Mutating an antibody Fv against an SCP2 domain-containing protein from Lacibacter

Target sequence, possibly one domain of the protein: MNNIRLNNTLSFSVEPYNGKLRFVVYENSKEYVCRIERKKAMETFLIADTASIFKGRLQLHKYNNEIAVEVKGEIVGNILLSSFKKMLSTS

Starting antibody: VH: QVQLQQSAAELARPGASVKMSCKASGYTFTDYFMHWVKQRPGQGLEWIGYIDPEEGDTEYNQNFKDKTTLTADKSSSTAYMQLNSLTSEDSAVYYCARMLSLRILDYWGQGTLVTVSA VL: DIVLTQSPASLAVSLGQRATISCRASESLTLYNLRLLNWFQQTPGQPPKLLIYGASNLQSGVPARFSGSGSGTDFSLNIHPMEEDDTAMYFCQQGRKRPLTFGGGTKLEIK

Here is the predicted structure of the unmutated complex.
């Protein structure tokens, strides 16, 4: 599974799921939080210079070319926008 | 519209406990963490902690860990805070506040006044 | 804990003039590209009201005469032009680290 490391214990993955996408944070090898969204909804998120998606326990906050990952009220790491786009395109 | 309606003022004696409520409306209660903040008269704001109403997980300011208990009831969209072993230092207004994200407290309840007197 | 120091503690400003309130943090409030500093207004007998989030973003429904700026450890709230309804206490708040902390407040009045 192609994961992006967020910190020492958490990683982030985008996975296909019944024609939608699963956005998953793993703690080591175990699923910790997830969100499911349609590919079309991600287009709006990708276009804006600043945007946020999801609510509550897993949120993604895009600012320019980076995405901060918020898990259970904590910012646990960031993802380069280019890396995120690659994950979307291969899913 | 988002609204947080808090329970009525409390008058309590030292050593007692009080439990106050914060009823949410106008949004999906389980989508947002609920924070609690203390304000003593003429003083600043002090963060107490928060609850994730979806799973019941809590985080506390260490200064309030032994003083407070945060709970939530999904079916009534209501968050609760209980204060134990009251002293005069606990006399204050207590606010609930919704966290939008990134520790941004975007909507606040009207506050519940707690007065502790012998 | 991150300490937020507001200055001045009290400020009187003539109608139509500019009010500037500063908030200084004991540690940087920047995480990645996020500035985790918010501003609140509180009138007597009312709860705090969010004005500015992320240092410079205006909350919905807040008049454009309010603005925020700053980065790292130094932040400012600016009110121009000053109006009678702006008489209140103003607080900064950091979201960078637990516990969340607030500045000590600035009392703003009409001169």
């Amino acid at each position: 599974m192609n994961n992006i490391r967020l910190n020492n214990t958490l990683s982030f993955s985008v996975e296909p799921y019944n024609g939608k996408l699963r956005f998953v944070v793993y703690e080591n090898s175990k699923e910790y939080v997830c969100r499911i969204e349609r590919k079309k909804a991600m287009e709006t998120f990708l276009i804006a210079d600043t945007a946020s998606i999801f609510k509550g326990r897993l949120q993604l906050h895009k600012y320019n070319n980076e995405i901060a990952v918020e898990v259970k009220g904590e910012i646990v790491g960031n993802i380069l926008l280019s890396s995120f786009k690659k994950m979307l395109s291969t899913s | 519209q988002v609204q947080l309606q808090q329970s009525a003022a409390e008058l309590a004696r030292p050593g007692a406990s009080v439990k106050m409520s914060c009823k949410a409306s106008g949004y999906t209660f389980t989508d947002y963490f609920m924070h609690w903040v203390k304000q003593r008269p003429g003083q600043g704001l002090e963060w107490i902690g928060y609850i994730d109403p979806e799973e019941g997980d809590t985080e506390y300011n260490q200064n309030f860990k032994d003083k407070t208990t945060l709970t939530a009831d999904k079916s009534s969209s209501t968050a609760y805070m209980q204060l134990n072993s009251l002293t005069s230092e606990d006399s204050a207004v207590y606010y609930c506040a919704r966290m939008l994200s990134l520790r941004i407290l975007d909507y606040w309840g009207q506050g519940t006044l707690v007065t502790v007197s012998a | 804990d991150i300490v937020l120091t507001q200055s001045p503690a009290s400020l009187a400003v003539s109608l139509g003039q500019r009010a500037t309130i500063s908030c200084r943090a004991s540690e940087s409030l920047t995480l990645y590209n996020l500035r985790l500093l918010n501003w609140f207004q509180q009138t007597p007998g009312q709860p705090p009201k969010l004005l500015i989030y992320g240092a410079s973003n205006l909350q919905s429904g807040v008049p454009a005469r309010f603005s925020g700026s700053g980065s790292g450890t130094d932040f400012s709230l600016n009110i121009h032009p000053m109006e009678e309804d702006d008489t209140a206490m103003y607080f900064c708040q950091q979201g960078r680290k637990r516990p969340l902390t607030f500045g000590g407040g600035t009392k703003l009045e009409i001169k």

The site combines target strand residues, including H61, Y63, E70, E74 and I75, with target loop residues K55, G56, R57, K72 and G73. At the start, CDR-H1 and CDR-H2 face these loops, while CDR-H3, CDR-L1 and CDR-L3 mainly meet the strands. Antibody residues are marked heavy or light, and numbering runs sequentially along each chain.

All structures and binding outcomes here come from computation, with none measured in the laboratory. Each mutant is made from the best design so far, called the incumbent, and is compared with it.

1. Should heavy L102V be a priority when choosing which binders to make? Result: No, predicted binding falls, and the starting antibody remains the incumbent. In CDR-H3, heavy L102 rests against target H61 and I75, and its backbone hydrogen-bonds to target E70. Valine keeps these contacts, but others shift. Heavy D31 loses its packing against target K55, as does light L36 against target I75, while heavy L100 gains a backbone hydrogen bond to target Q59 and light R98 gains packing against target E74. The shorter, beta-branched side chain may seat the loop less well.

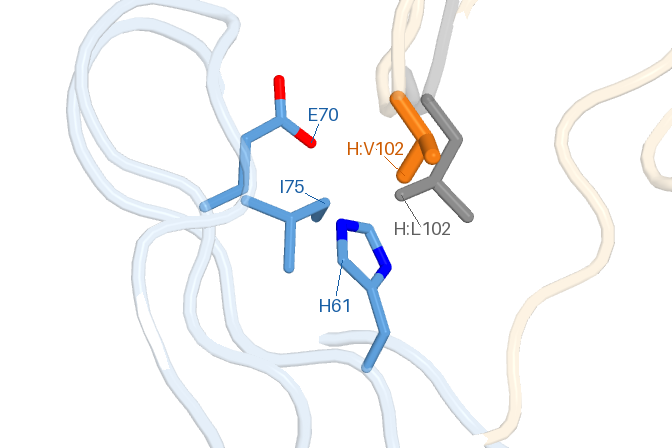
Heavy L102V is shown with the old side chain in gray, the new one in orange, and target H61, E70 and I75 in blue. Here and below, any dashes link polar atoms that lie close in one sampled model; the description keeps to bonds found in a majority of the models.

2. Is the light N33G mutant worth pursuing for binding? Result: Yes, it is predicted to bind better and becomes the incumbent. In CDR-L1, the asparagine lies against target Y63 and hydrogen-bonds to target E66. Glycine only grazes Y63, and the hydrogen bond from heavy Y32 to target K55 also disappears. These losses do not explain the improvement. One possibility is that glycine, which tolerates unusual backbone angles, lets the loop settle with less strain.

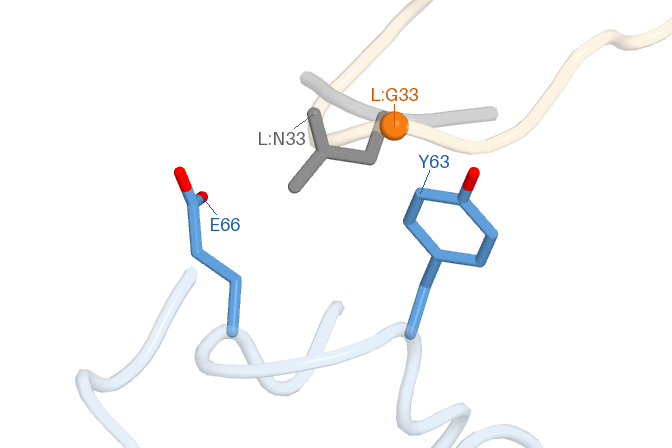
Light N33G is shown with target Y63 and E66.

3. Is light K97R likely to harm binding? Result: No, it is predicted to be about neutral, so the incumbent stays. Neither lysine nor arginine makes a lasting contact with the target from this CDR-L3 position. The exchange also preserves the positive charge, which presumably leaves the target facing much the same surface.

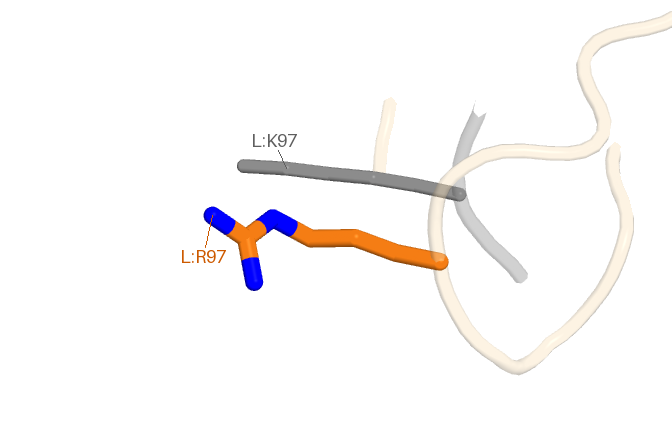
Light K97R is shown, with no target residue near enough to draw.

4. Does light Y32R reduce how well the antibody holds onto the target? Result: Yes, the predicted hold is greatly reduced, and tyrosine is kept. This CDR-L1 ring lies across target A68, I75, G77 and N78. The arginine mutant cannot be placed reliably on the target, so its contacts are unknown. A flexible, charged side chain is probably a poor substitute for a broad ring on this largely nonpolar patch.

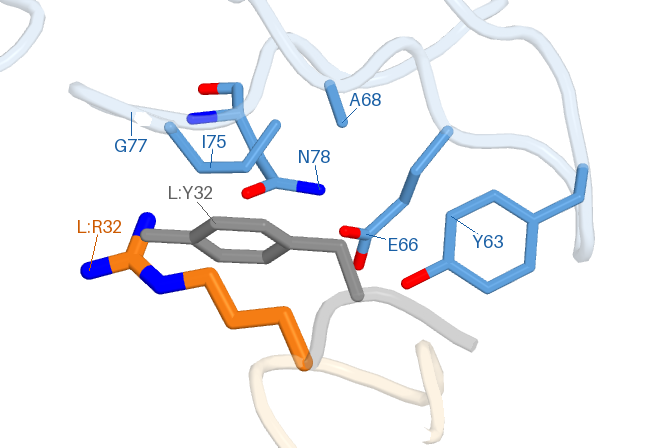
Light Y32R is shown with target Y63, E66, A68, I75, G77 and N78.

5. Would heavy F33L be a gain or a loss for binding? Result: Neither, as computed binding is about the same, and the incumbent stands. The CDR-H1 phenylalanine contacts target G56, R57 and K72, whereas leucine retains only K72. Elsewhere, heavy L100 gains a backbone hydrogen bond to target Q59, and heavy E54 loses a salt bridge to target R35. A smaller hydrophobic residue appears tolerable here, perhaps because the changes offset one another.

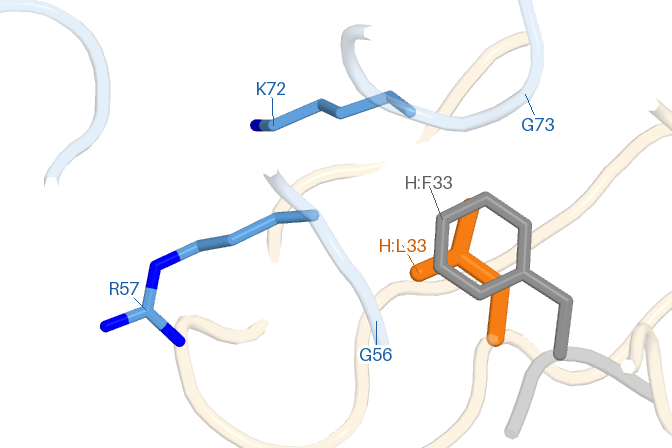
Heavy F33L is shown with target G56, R57, K72 and G73.

6. What does heavy D57Q do to complex formation? Result: It is predicted to leave it essentially unaffected and is not carried forward. The CDR-H2 aspartate forms a salt bridge with target K72, while neutral glutamine simply leans against that lysine. Heavy Y32 regains its hydrogen bond to target K55, and heavy E54 loses its salt bridge to target R35. The charge pair with K72 thus seems replaceable, as can happen when water competes well for both partners.

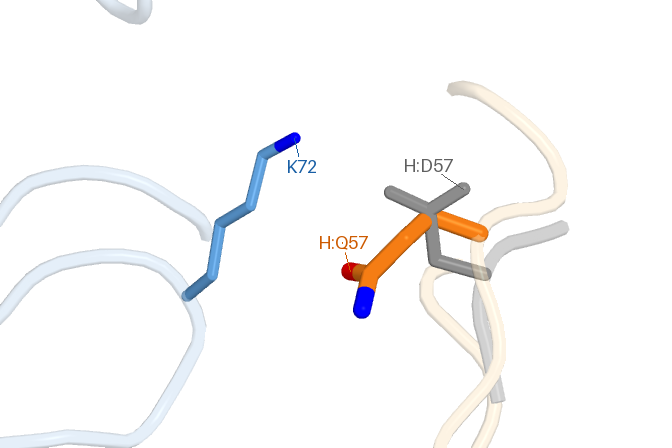
Heavy D57Q is shown with target K72.

7. Should light L34F be a priority when choosing what to make? Result: Yes, predicted binding rises, and this mutant becomes the incumbent, with light N33G retained. The CDR-L1 leucine only brushes target H61, Y63, A68 and I75, whereas phenylalanine sits snugly against them. The larger, flat ring probably fills space that leucine leaves open among these aromatic and aliphatic side chains. The gain comes despite the loss of a hydrogen bond from heavy R103 to the backbone of target G73.

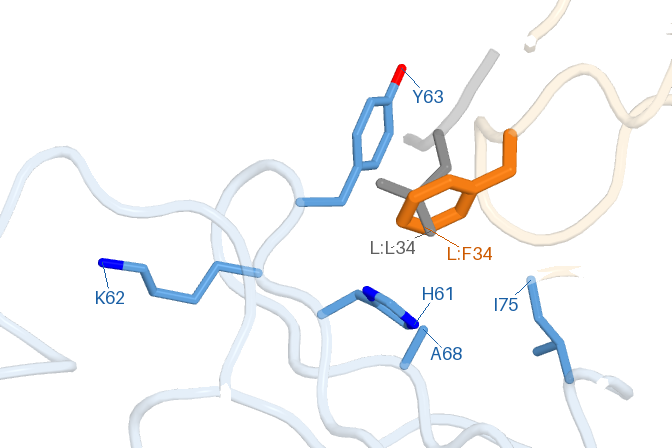
Light L34F is shown with target H61, K62, Y63, A68 and I75.

8. Is the heavy D31Q mutant worth pursuing? Result: Not for binding, which is predicted to stay about the same, so aspartate remains. Both residues at this CDR-H1 position rest against target K55 and share a main-chain hydrogen bond with target G56. That bond needs no particular side chain, and the negative charge apparently offers little over glutamine despite the neighbouring lysine.

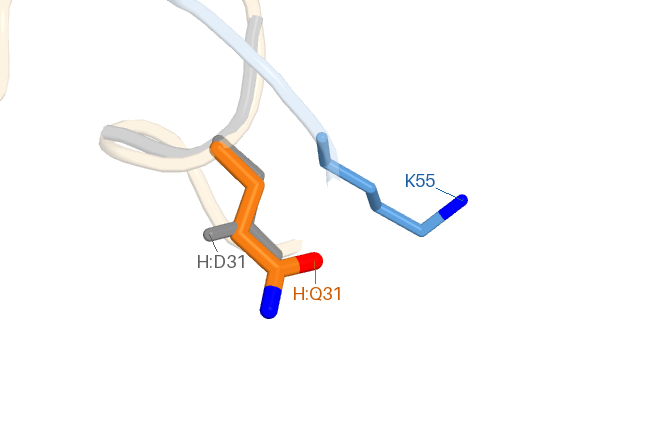
Heavy D31Q is shown with target K55.

9. Is heavy L100H likely to harm binding? Result: Yes, it is predicted to be very harmful and is discarded. The CDR-H3 leucine makes only a glancing contact with target Q59, and the histidine mutant yields no dependable model of the complex. So slight a contact cannot explain so large a loss. Leucine may instead support the shape of the loop in a way that a polar ring cannot.

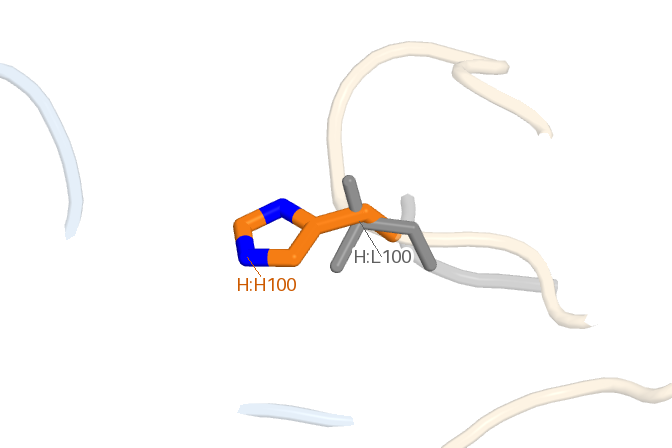
Heavy L100H is shown, with no target residue close enough to appear.

10. Does heavy D31F loosen the antibody's hold on the target? Result: Yes, the modelled hold is weaker, and the incumbent is unchanged. Like aspartate, phenylalanine lies against target K55 and keeps the main-chain hydrogen bond to target G56, so the contacts give no explanation. Since glutamine is tolerated, lost charge alone is an unlikely cause. A bulky hydrophobic ring may suit the surroundings of this lysine less well than either polar residue.

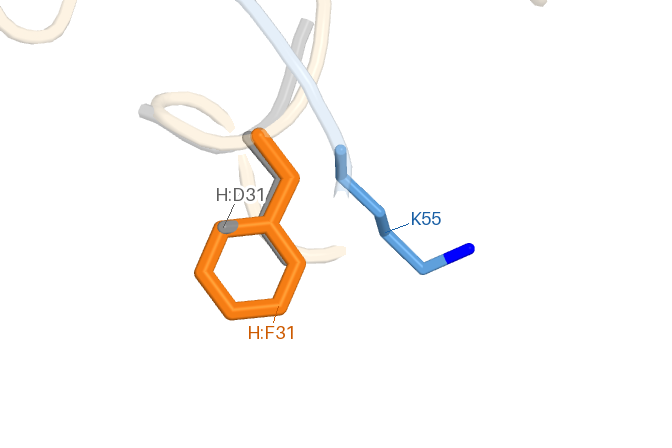
Heavy D31F is shown with target K55.

11. Would heavy S101R be a gain or a loss for binding? Result: A predicted loss, so serine stays. This small CDR-H3 residue lightly touches target Q59, H61 and E70, while arginine presses against H61. Heavy F33 gains contact with target G73, and heavy Y50 and R103 gain hydrogen bonds to the target backbone. However, heavy M99 and R103 lose their packing against target G73, as does heavy L102 against target E70. Making room for the long side chain may disturb the fit of the rest of CDR-H3.

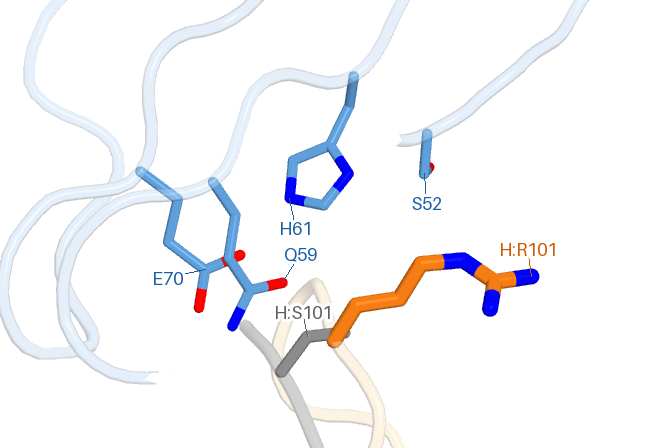
Heavy S101R is shown with target S52, Q59, H61 and E70.

12. What does heavy L102V do to complex formation now that light N33G and L34F are present? Result: Complex formation is predicted to be disfavoured, and leucine is again kept. Here leucine fits against target H61, E70 and I75. Valine preserves the E70 and I75 contacts, including the backbone hydrogen bond to E70, but gives up H61. Light F34 also loses its packing against target H61, and heavy R103 its packing against target E74. A loss in both backgrounds suggests that leucine's reach and shape matter.

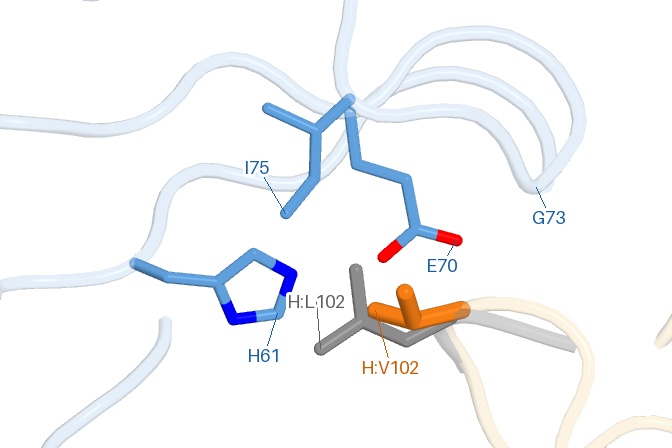
Heavy L102V is shown with target H61, E70, G73 and I75.

13. Should heavy F33Y be given priority for making? Result: No, predicted binding falls sharply, and phenylalanine stays. Its ring nestles against target G56, R57 and K72, but no trustworthy bound arrangement emerges for tyrosine. Because the smaller leucine is tolerated in an earlier incumbent, the added hydroxyl is the likely problem. It may lack room, or become buried without a hydrogen-bond partner.

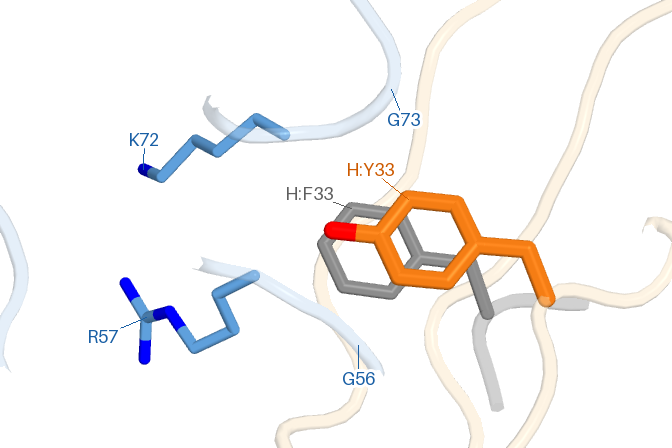
Heavy F33Y is shown with target G56, R57, K72 and G73.

14. Is the heavy R103Q mutant worth pursuing for binding? Result: Yes, it is expected to bind better, and the mutation joins light N33G and L34F in the incumbent. The CDR-H3 arginine contacts target G73 and E74 and forms a salt bridge with the latter. Glutamine gives up E74, stays against G73 and adds a main-chain hydrogen bond to it. Meanwhile, light R98 gains a hydrogen bond to the backbone of target K72, along with packing and a backbone hydrogen bond to target E74. Removing one of two arginines near the same glutamate may let the other settle more closely.

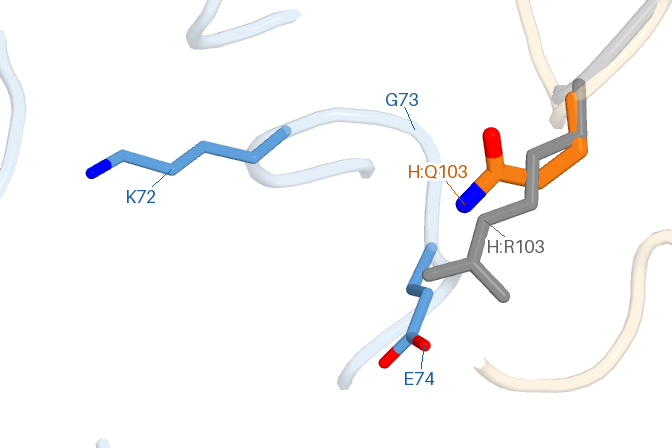
Heavy R103Q is shown with target K72, G73 and E74.

15. Is heavy S101Y likely to harm binding? Result: Yes, it is predicted to be harmful and is not kept. Tyrosine trades serine's faint contacts with target Q59, H61 and E70 for closer contact with H61, much as arginine does. With both a charged chain and a neutral ring faring worse, size is the likeliest shared problem.

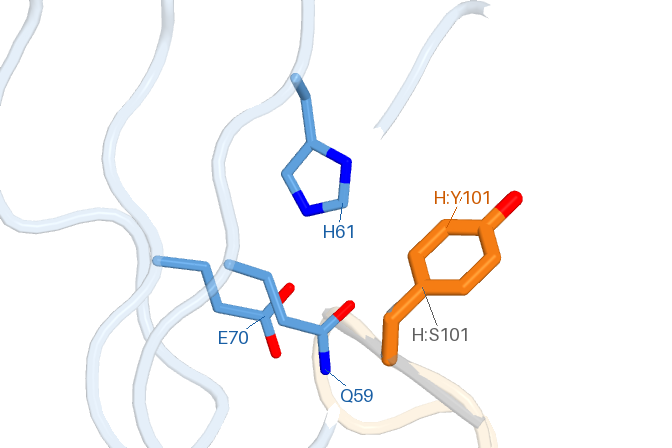
Heavy S101Y is shown with target Q59, H61 and E70.

16. Does heavy M99D reduce how well the antibody holds onto the target? Result: Yes, the computed hold is far weaker, and methionine remains. This CDR-H3 residue lies against target G73, whereas aspartate keeps no consistent contact with the target. Glycine offers only backbone to lean on, which suits a pliable nonpolar side chain. Aspartate is shorter and costly to strip of water, and it may also unsettle the loop.

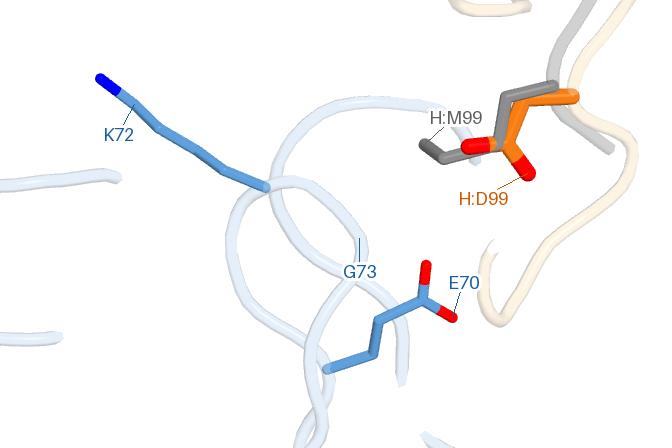
Heavy M99D is shown with target E70, K72 and G73.

The best design overall carries light N33G, light L34F and heavy R103Q. It is predicted to bind far better than the starting antibody, and its interface is modelled with confidence.

Final antibody: VH: QVQLQQSAAELARPGASVKMSCKASGYTFTDYFMHWVKQRPGQGLEWIGYIDPEEGDTEYNQNFKDKTTLTADKSSSTAYMQLNSLTSEDSAVYYCARMLSLQILDYWGQGTLVTVSA VL: DIVLTQSPASLAVSLGQRATISCRASESLTLYGFRLLNWFQQTPGQPPKLLIYGASNLQSGVPARFSGSGSGTDFSLNIHPMEEDDTAMYFCQQGRKRPLTFGGGTKLEIK

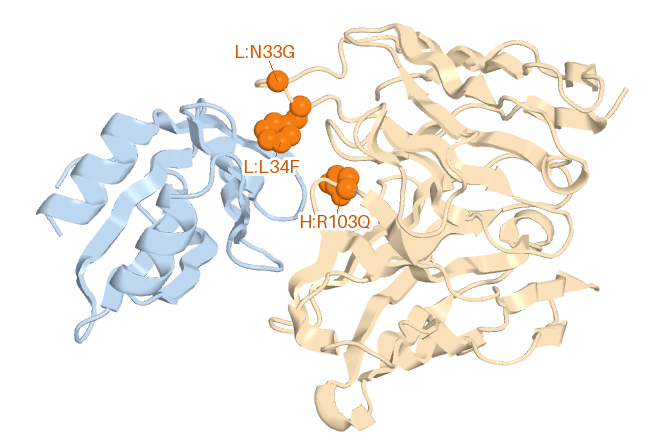
The whole final complex is shown with the target in pale blue, the antibody in pale orange and the side chains that differ from the start as orange spheres.

Over the target's strands, the predictions favour aromatic and hydrophobic side chains. Light Y32 covers target I75, G77 and N78, light F34 fits against target H61, Y63, A68 and I75, and glycine is preferred to asparagine between the two rings. Heavy L102 reaches target H61, E70 and I75, with light L31 and L36 also gathering around I75. Along target K72 to E74, the favoured arrangement is nonpolar heavy M99 and neutral heavy Q103 against G73, with light R98 supplying the salt bridge to E74.

At the basic target loops, the predictions favour phenylalanine or leucine at heavy 33 and a polar residue, aspartate or glutamine, at heavy 31. Heavy E54 and E55 pair with target arginines, although neither is tested by mutation, while the charge on heavy D57 appears optional. The predictions argue against arginine at light 32 and, on the heavy chain, against phenylalanine at 31, tyrosine at 33, aspartate at 99, histidine at 100, bulky replacements for serine at 101 and valine at 102.